The target is a bacterial 2Fe-2S ferredoxin.

Target sequence: MAGYRRHVFVCLNERDASDPRGCCKHRGSEEIFKALKEGAGNAGLADVRINRAGCLDHCAYGPTVVVYPEAVWYHVPSVEDAQEILRSHVVEGKIVVRLLIDTIA

Starting nanobody, numbered sequentially along the chain: QVKLQESGGGLVQPGESLTLSCAVSVRLSDIFLLGWYRQAPGKQREMVASIFKEGEEYYLDSVKGRFTVSRDNTKNTVKLQMNSLKPEDTAIYYCNAMLDEDEEIDMYWGQGTQVTVSS

The two are predicted to dock like this:
Amino acid sequence: MAGYRRHVFVCLNERDASDPRGCCKHRGSEEIFKALKEGAGNAGLADVRINRAGCLDHCAYGPTVVVYPEAVWYHVPSVEDAQEILRSHVVEGKIVVRLLIDTIA
Amino acid sequence: QVKLQESGGGLVQPGESLTLSCAVSVRLSDIFLLGWYRQAPGKQREMVASIFKEGEEYYLDSVKGRFTVSRDNTKNTVKLQMNSLKPEDTAIYYCNAMLDEDEEIDMYWGQGTQVTVSS
Repeated sequence: MAGYRRHVFVCLNERDASDPRGCCKHRGSEEIFKALKEGAGNAGLADVRINRAGCLDHCAYGPTVVVYPEAVWYHVPSVEDAQEILRSHVVEGKIVVRLLIDTIA
Repeated sequence: QVKLQESGGGLVQPGESLTLSCAVSVRLSDIFLLGWYRQAPGKQREMVASIFKEGEEYYLDSVKGRFTVSRDNTKNTVKLQMNSLKPEDTAIYYCNAMLDEDEEIDMYWGQGTQVTVSS
């Protein structure tokens, strides 16, 4: 059986609410994961795996999503943004430039 | 607890080669995805090469044809062969591993090894 064409990793890391670094879960990443998982399923994307992941080391910019094989790192603040990543990058291979994480502010 | 230790970095001249090695504390067959990232000063960390458990390899376009990722399951090491090095390859190189732990992917990083290509 062929491997997956794409892997999507959604950070679901959780930290104590008092931690100033924040966390992807408290920024809504569970809703992001659900939107990607349901969207991929509804579109019949049997060659795409949506993965739960621990900390992806970018919680200040969370919710964080990484798409492989290109290893593109996204900030995904809304379900609409997740749906755009699914349609554009996951299905069509076109990176969503406006959502790229910039680790240098 | 997964530990990753890079080695093989150094100072070289343009056109020369280096081999980076990453010692991994668990069996490589238990690892979903192995790879190498790099980060130059003032730049975003970027994936250079990766190899999935099933053997598929992926490369950053700018290194494709020059760099080769491989693994040795017997020695529990992953390697990055870097040929035809250029000044723009100067960066800290990090070994990276992803393990599939009961429906959650855990990501691990090494401490990094410096590669410097003279300009």

Every structure and binding outcome here comes from computational prediction, not from measurement.

## Step 1: position 52

What happens when F52Q puts a polar side chain in the binder's CDR2?

Computed binding goes down sharply. F52 rests against target H7 and Y68, whereas the glutamine variant cannot be placed reliably. A flexible amide is probably a poor substitute for a ring beside these two aromatic residues. The starting design remains the parent.

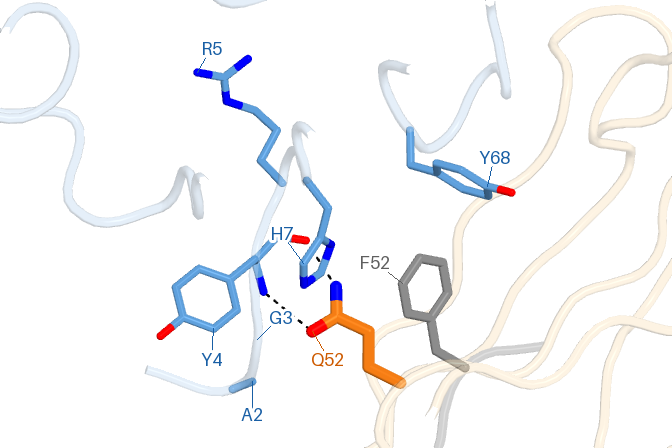
F52Q near target H7 and Y68, with the old side chain gray, the new one orange and target residues blue. Here and below, any dashes link polar atoms that lie close in one sampled model; the description keeps to bonds found in a majority of the models.

## Step 2: all three CDRs

How does the binder fare with L33R + F52Y + E56N + E103P?

The set is predicted to be strongly deleterious, leaving no dependable pose. In the parent, binder L33 and F52 both meet target Y68, while binder E56 and E103 make little contact. Burying a charge at 33 is a plausible cause, but the changes cannot be separated.

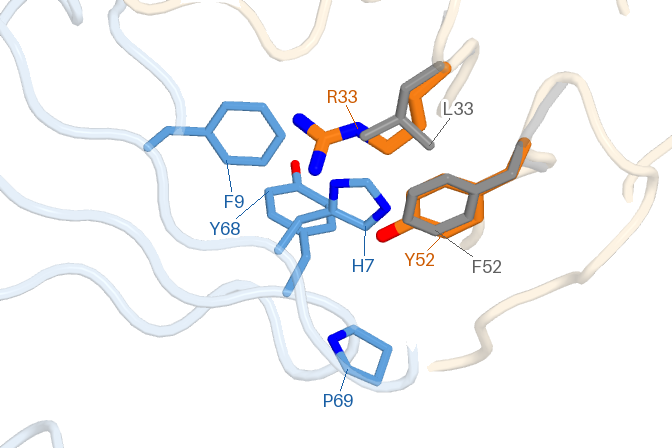
F52Y + L33R, overlaid on the parent's pose, near target H7, F9, Y68 and P69.

## Step 3: position 98

What does M98F do in CDR3?

Computed binding goes up, and this variant becomes the parent. Like methionine, phenylalanine touches target F9 and Y68, but its rigid ring may fit those aromatics more closely. Binder L33 also gains target F9, binder F32 reaches target R49, and framework Q44 forms a hydrogen bond to target D102, although binder Y37 loses its packing against target W73.

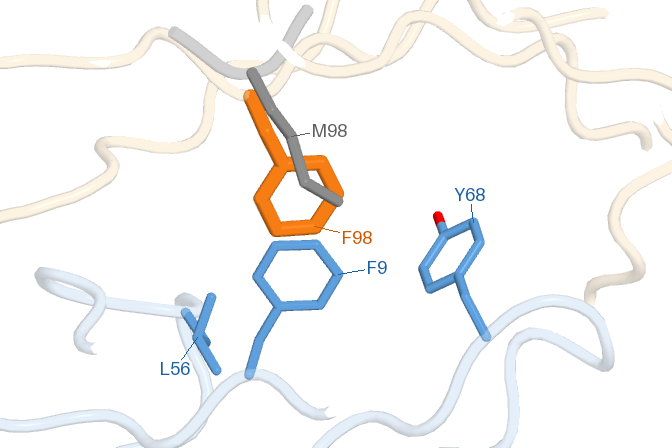
M98F beside target F9, L56 and Y68.

## Step 4: position 33

How does a ring in CDR1, through L33Y, affect the interface?

The change is predicted to be highly deleterious. Leucine lies against target F9 and Y68; with tyrosine, the binder's placement becomes uncertain. The space there may be too tight for a large ring with a polar tip.

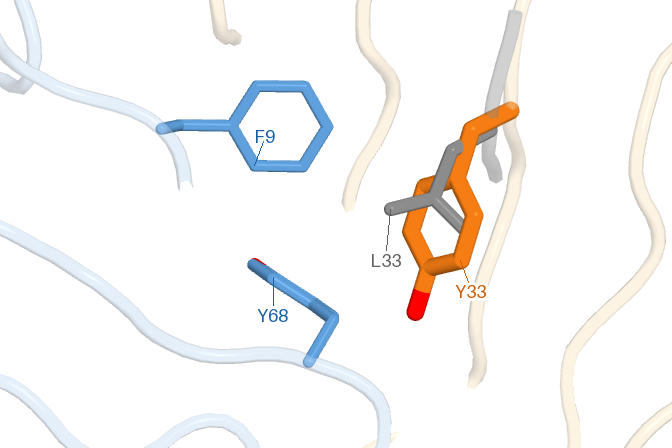
L33Y beside target F9 and Y68.

## Step 5: position 54

Does shortening a CDR2 acid with E54D matter?

It is predicted to be about neutral, so the parent stays. Glutamate has no consistent partner, whereas aspartate hydrogen-bonds to the backbone of target G3. That bond may be worth little if it merely replaces one to water.

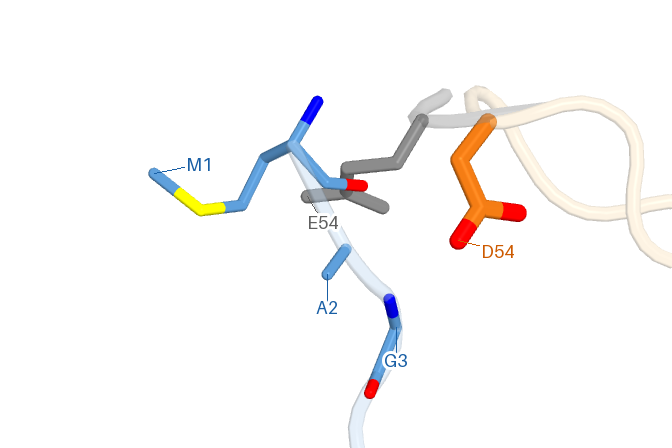
E54D near target M1, A2 and G3.

## Step 6: position 105

What follows from I105M in CDR3?

This change is predicted to be beneficial and is carried forward. Methionine keeps isoleucine's contacts with target F9 and N51, along with the main-chain hydrogen bonds to target R52 and G54, and adds target A53. A longer, unbranched side chain seems to settle better along this strand.

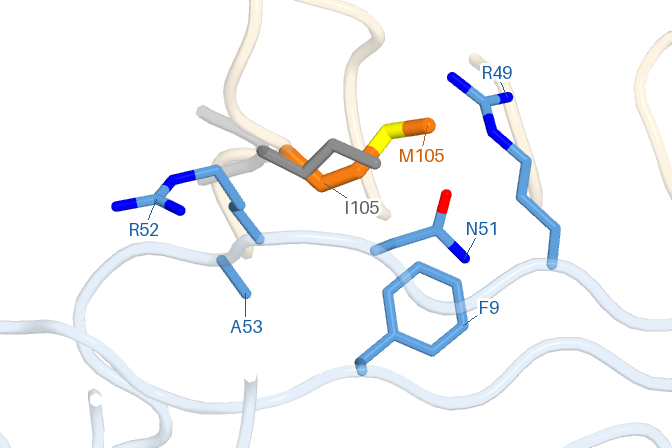
I105M among target F9, N51, R52 and A53.

## Step 7: position 50

What is the effect of enlarging a small CDR2 residue with S50Y?

Computed binding drops steeply. Serine makes no lasting contact, while tyrosine reaches target Y68 and P69 and hydrogen-bonds to the latter's backbone. However, binder Y37, F52 and Y58 lose target A71, Y68 and E70, respectively. The new ring appears to win its contacts by displacing its neighbors.

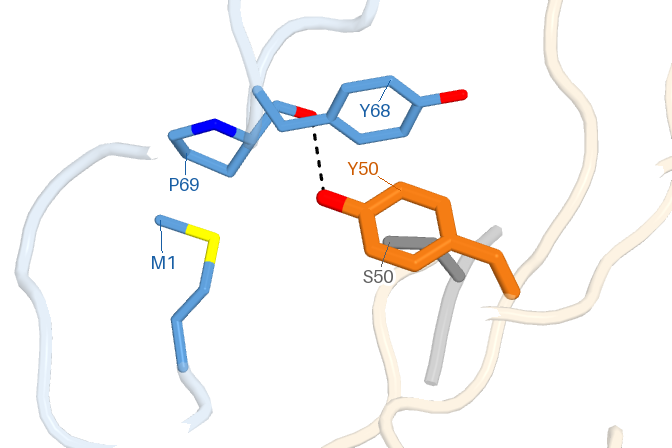
S50Y near target M1, Y68 and P69.

## Step 8: position 98 again

With M105 now in the binder, how does the reversal F98M fare?

Computed binding goes down, and F98 stays. The ring spans target F9, L56 and Y68, of which methionine keeps only F9. Binder L33 loses target F9 too. Together with step 3, this suggests that phenylalanine fills the hydrophobic patch and supports the packing around it.

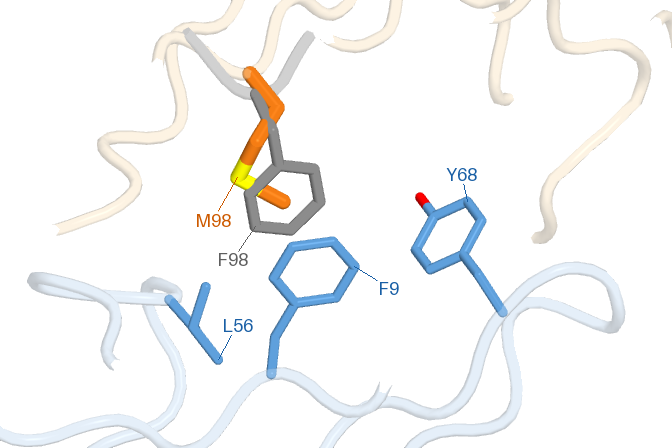
F98M beside target F9, L56 and Y68.

## Step 9: position 32

What does F32V do in CDR1?

It is predicted to be deleterious. Phenylalanine sits against target H7 and F9, but valine only grazes H7. Though still hydrophobic, it is probably too short to cover both rings.

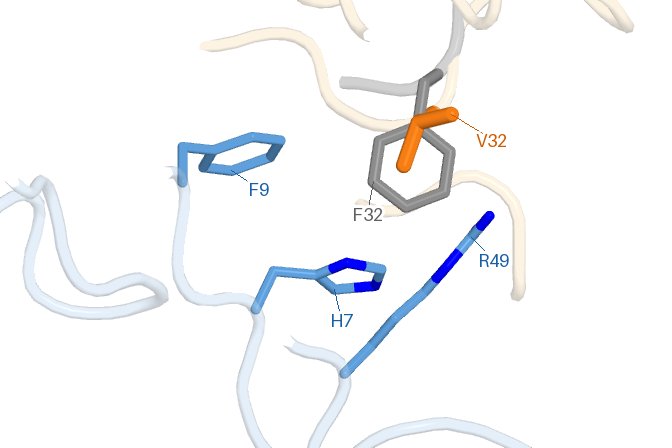
F32V near target H7, F9 and R49.

## Step 10: a set across the loops

Where does L33N + E56Y + Y58M + E103D take the design?

Computed binding falls a long way, with no trustworthy pose. In the parent, binder L33 contacts target F9 and Y68, and binder Y58 covers target P69 and E70; the two glutamates are peripheral. Disturbing either packing residue could explain the result, but neither is isolated here.

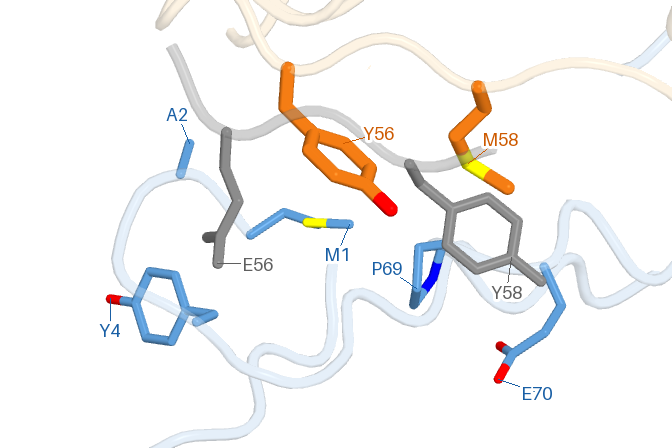
Y58M + E56Y near target A2, Y4, P69 and E70.

## Step 11: glycine at 33

How does the binder respond to L33G?

The change is predicted to be severely deleterious. Glycine keeps neither of leucine's contacts with target F9 and Y68, and binder Y37 loses its hydrogen bond to target W73. Binder F52 now reaches target F9, but apparently cannot make up for the missing side chain.

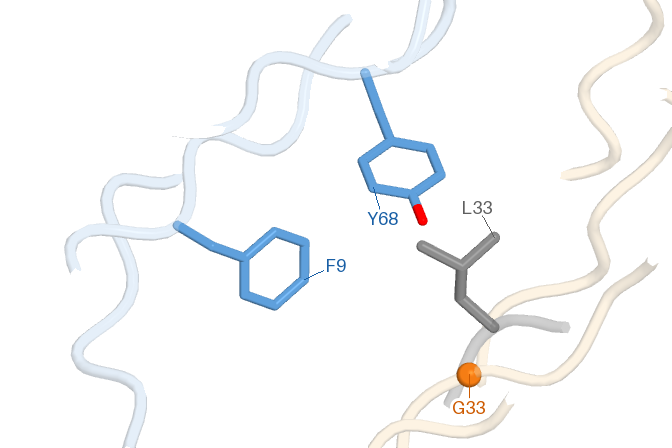
L33G beside target F9 and Y68.

## Step 12: isoleucine at 33

What about L33I, which swaps leucine for its isomer?

Computed binding goes down, though less than with glycine. Isoleucine still meets target F9 and Y68. Elsewhere, CDR2 gains contacts with target M1 and A2, while binder Q44 loses hydrogen bonds to target D102 and T103. Branching closer to the backbone may shift how the whole binder sits.

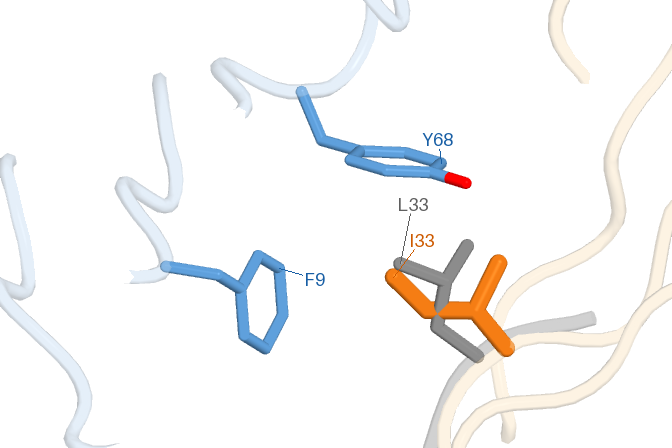
L33I beside target F9 and Y68.

## Step 13: CDR1 with CDR3

What comes of F32L + L33S + E103Y + D106E?

Together they are predicted to be strongly deleterious, and the pose is unresolved. Binder F32 and L33 jointly cover target H7, F9 and Y68, whereas the two acids only brush target R52 and G54. Shrinking the CDR1 pair is the likely cause, judging from steps 9 and 11, though this set cannot prove it.

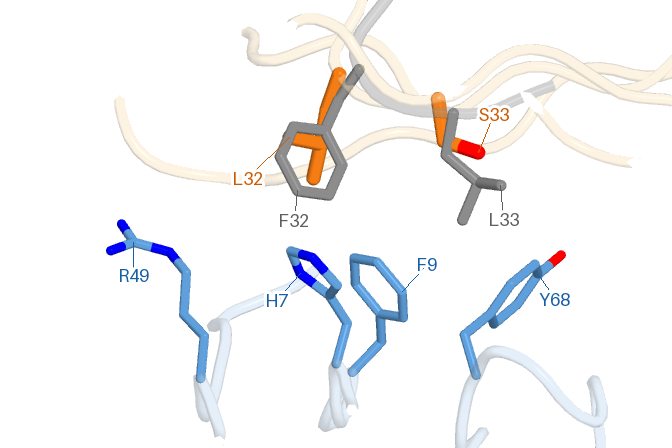
F32L + L33S near target H7, F9, R49 and Y68.

## Step 14: position 103

How does E103W, from an acid to a large aromatic, play out in CDR3?

Computed binding goes down. Both side chains make only glancing contact with target R52, and no other contact changes, so the contacts do not explain the loss.

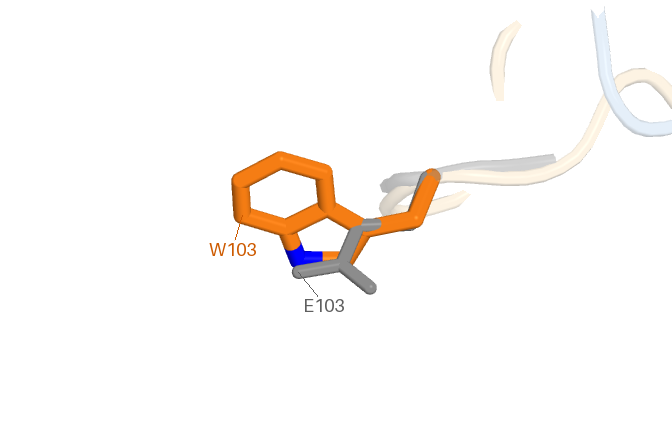
E103W, with no target residue close enough to be drawn.

## Step 15: CDR2 with CDR3

What is the result of E54D + E103D + E104V + M105F?

Computed binding goes up, and all four changes pass into the parent. Binder F105 keeps methionine's contacts and main-chain bonds while adding target R49. Binder V104 lies against target R52 and A53, giving up glutamate's contact and hydrogen bond with target G54. Binder D54 bonds to the backbone of target A2, which glutamate only skimmed, and binder D103 stays marginal.

Fuller hydrophobic coverage of the target strand may help, as may a closer hold on the target's N-terminus. No single change can take the credit, and E54D alone is about neutral in an earlier parent.

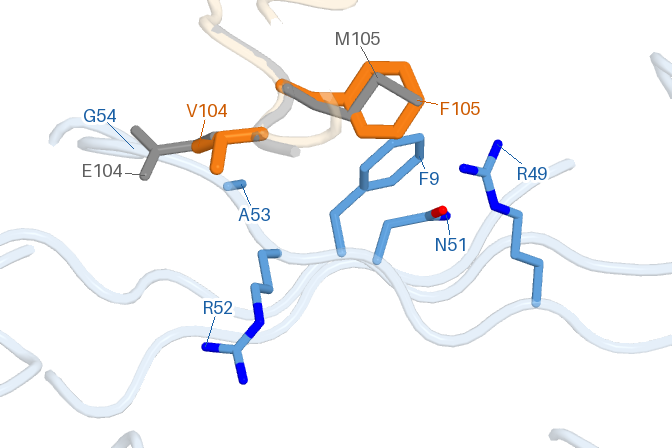
M105F + E104V along target F9, R49, N51, R52, A53 and G54.

## Step 16: aromatic substitutions

How does F52W + Y58W + F98Y + M107F compare with the new parent?

It is predicted to be highly deleterious, with no reliable placement. In the parent, these residues already cover target M1, F9, L56, D57, Y68, P69 and W73 between them. Enlarging all four may overcrowd the interface, and tyrosine at 98 could bury an unpaired hydroxyl, but the individual effects are unknown.

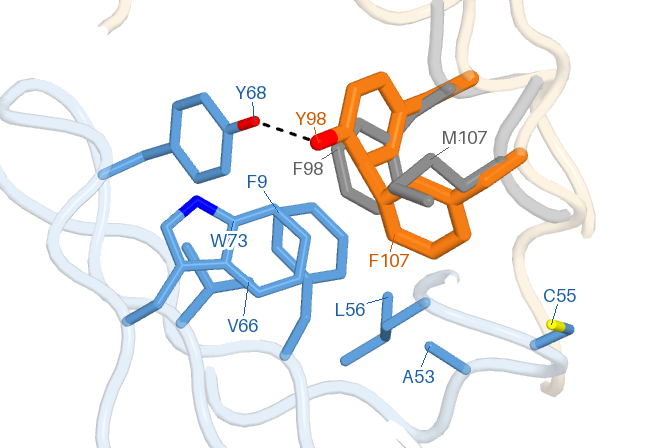
M107F + F98Y near target F9, L56, V66, Y68 and W73.

## Step 17: CDR1 and CDR3 revisited

What happens with F32W + L33K + F98I + D106E?

Computed binding plunges, and no clear pose emerges. In the parent, binder F32, L33 and F98 all converge on target F9, while binder D106 lies at the fringe. Adding bulk, introducing a charge and removing a ring plausibly break up that cluster, though the blame cannot be apportioned.

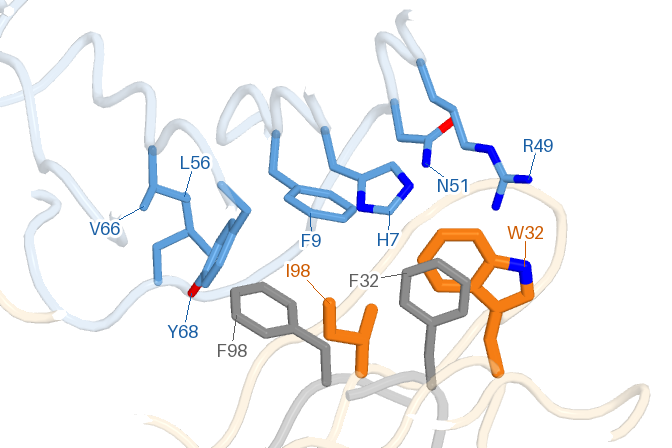
F32W + F98I near target H7, F9, L56 and Y68.

## Step 18: position 58

What does Y58I do on its own in CDR2?

It sends computed binding far down, so the parent is kept. Isoleucine retains tyrosine's contact with target P69 and adds target Y68. Yet binder M47 and F52 both lose Y68, and binder M107 loses target D57. As in step 7, a new contact with Y68 seems to come at the expense of established packing.

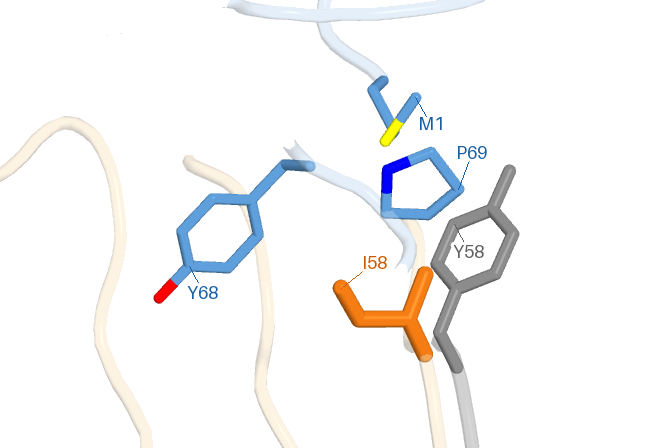
Y58I near target M1, Y68 and P69.

## The resulting design

The best design comes from step 15. It differs from the start by E54D + M98F + E103D + E104V + I105F, and has much higher computed binding and a confidently predicted interface.

Final sequence: QVKLQESGGGLVQPGESLTLSCAVSVRLSDIFLLGWYRQAPGKQREMVASIFKDGEEYYLDSVKGRFTVSRDNTKNTVKLQMNSLKPEDTAIYYCNAFLDEDDVFDMYWGQGTQVTVSS

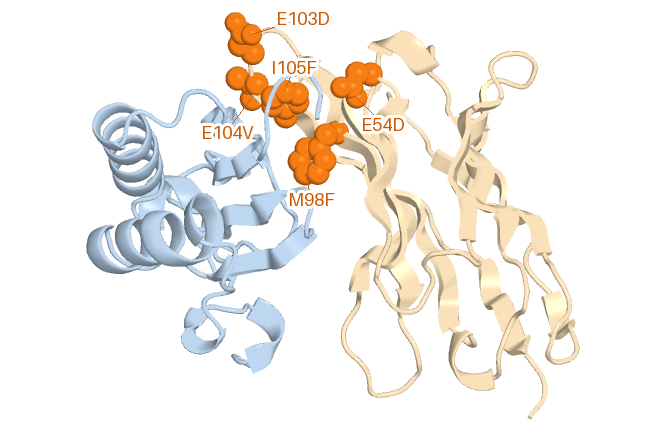
The final complex, with the target pale blue, the binder pale orange and side chains that differ from the start as orange spheres.

## What this target wants

The predictions favor a closely fitted hydrophobic cluster around target F9 and Y68. In the binder, that means phenylalanine at 32, 52 and 98, and leucine at 33, where even isoleucine falls short. Binder position 105 pairs its backbone with target R52 and G54 and suits a large nonpolar side chain: methionine over isoleucine, or phenylalanine alongside V104 and the other changes of step 15.

Around this core, the best model has binder Y58 against target P69, binder M107 across target L56, D57 and W73, and binder D54 and E56 bonding to the target's N-terminal backbone. Framework Y37 hydrogen-bonds to target Y68 and W73, and framework Q44, M47 and W109 add packing, though none of these four is varied.

The predictions argue against removing or enlarging the side chain at binder position 33, giving up the rings at 32, 52, 58 or 98, and adding a bulky aromatic at 50 or 103. They favor new contacts that leave the packing around target F9 and Y68 intact.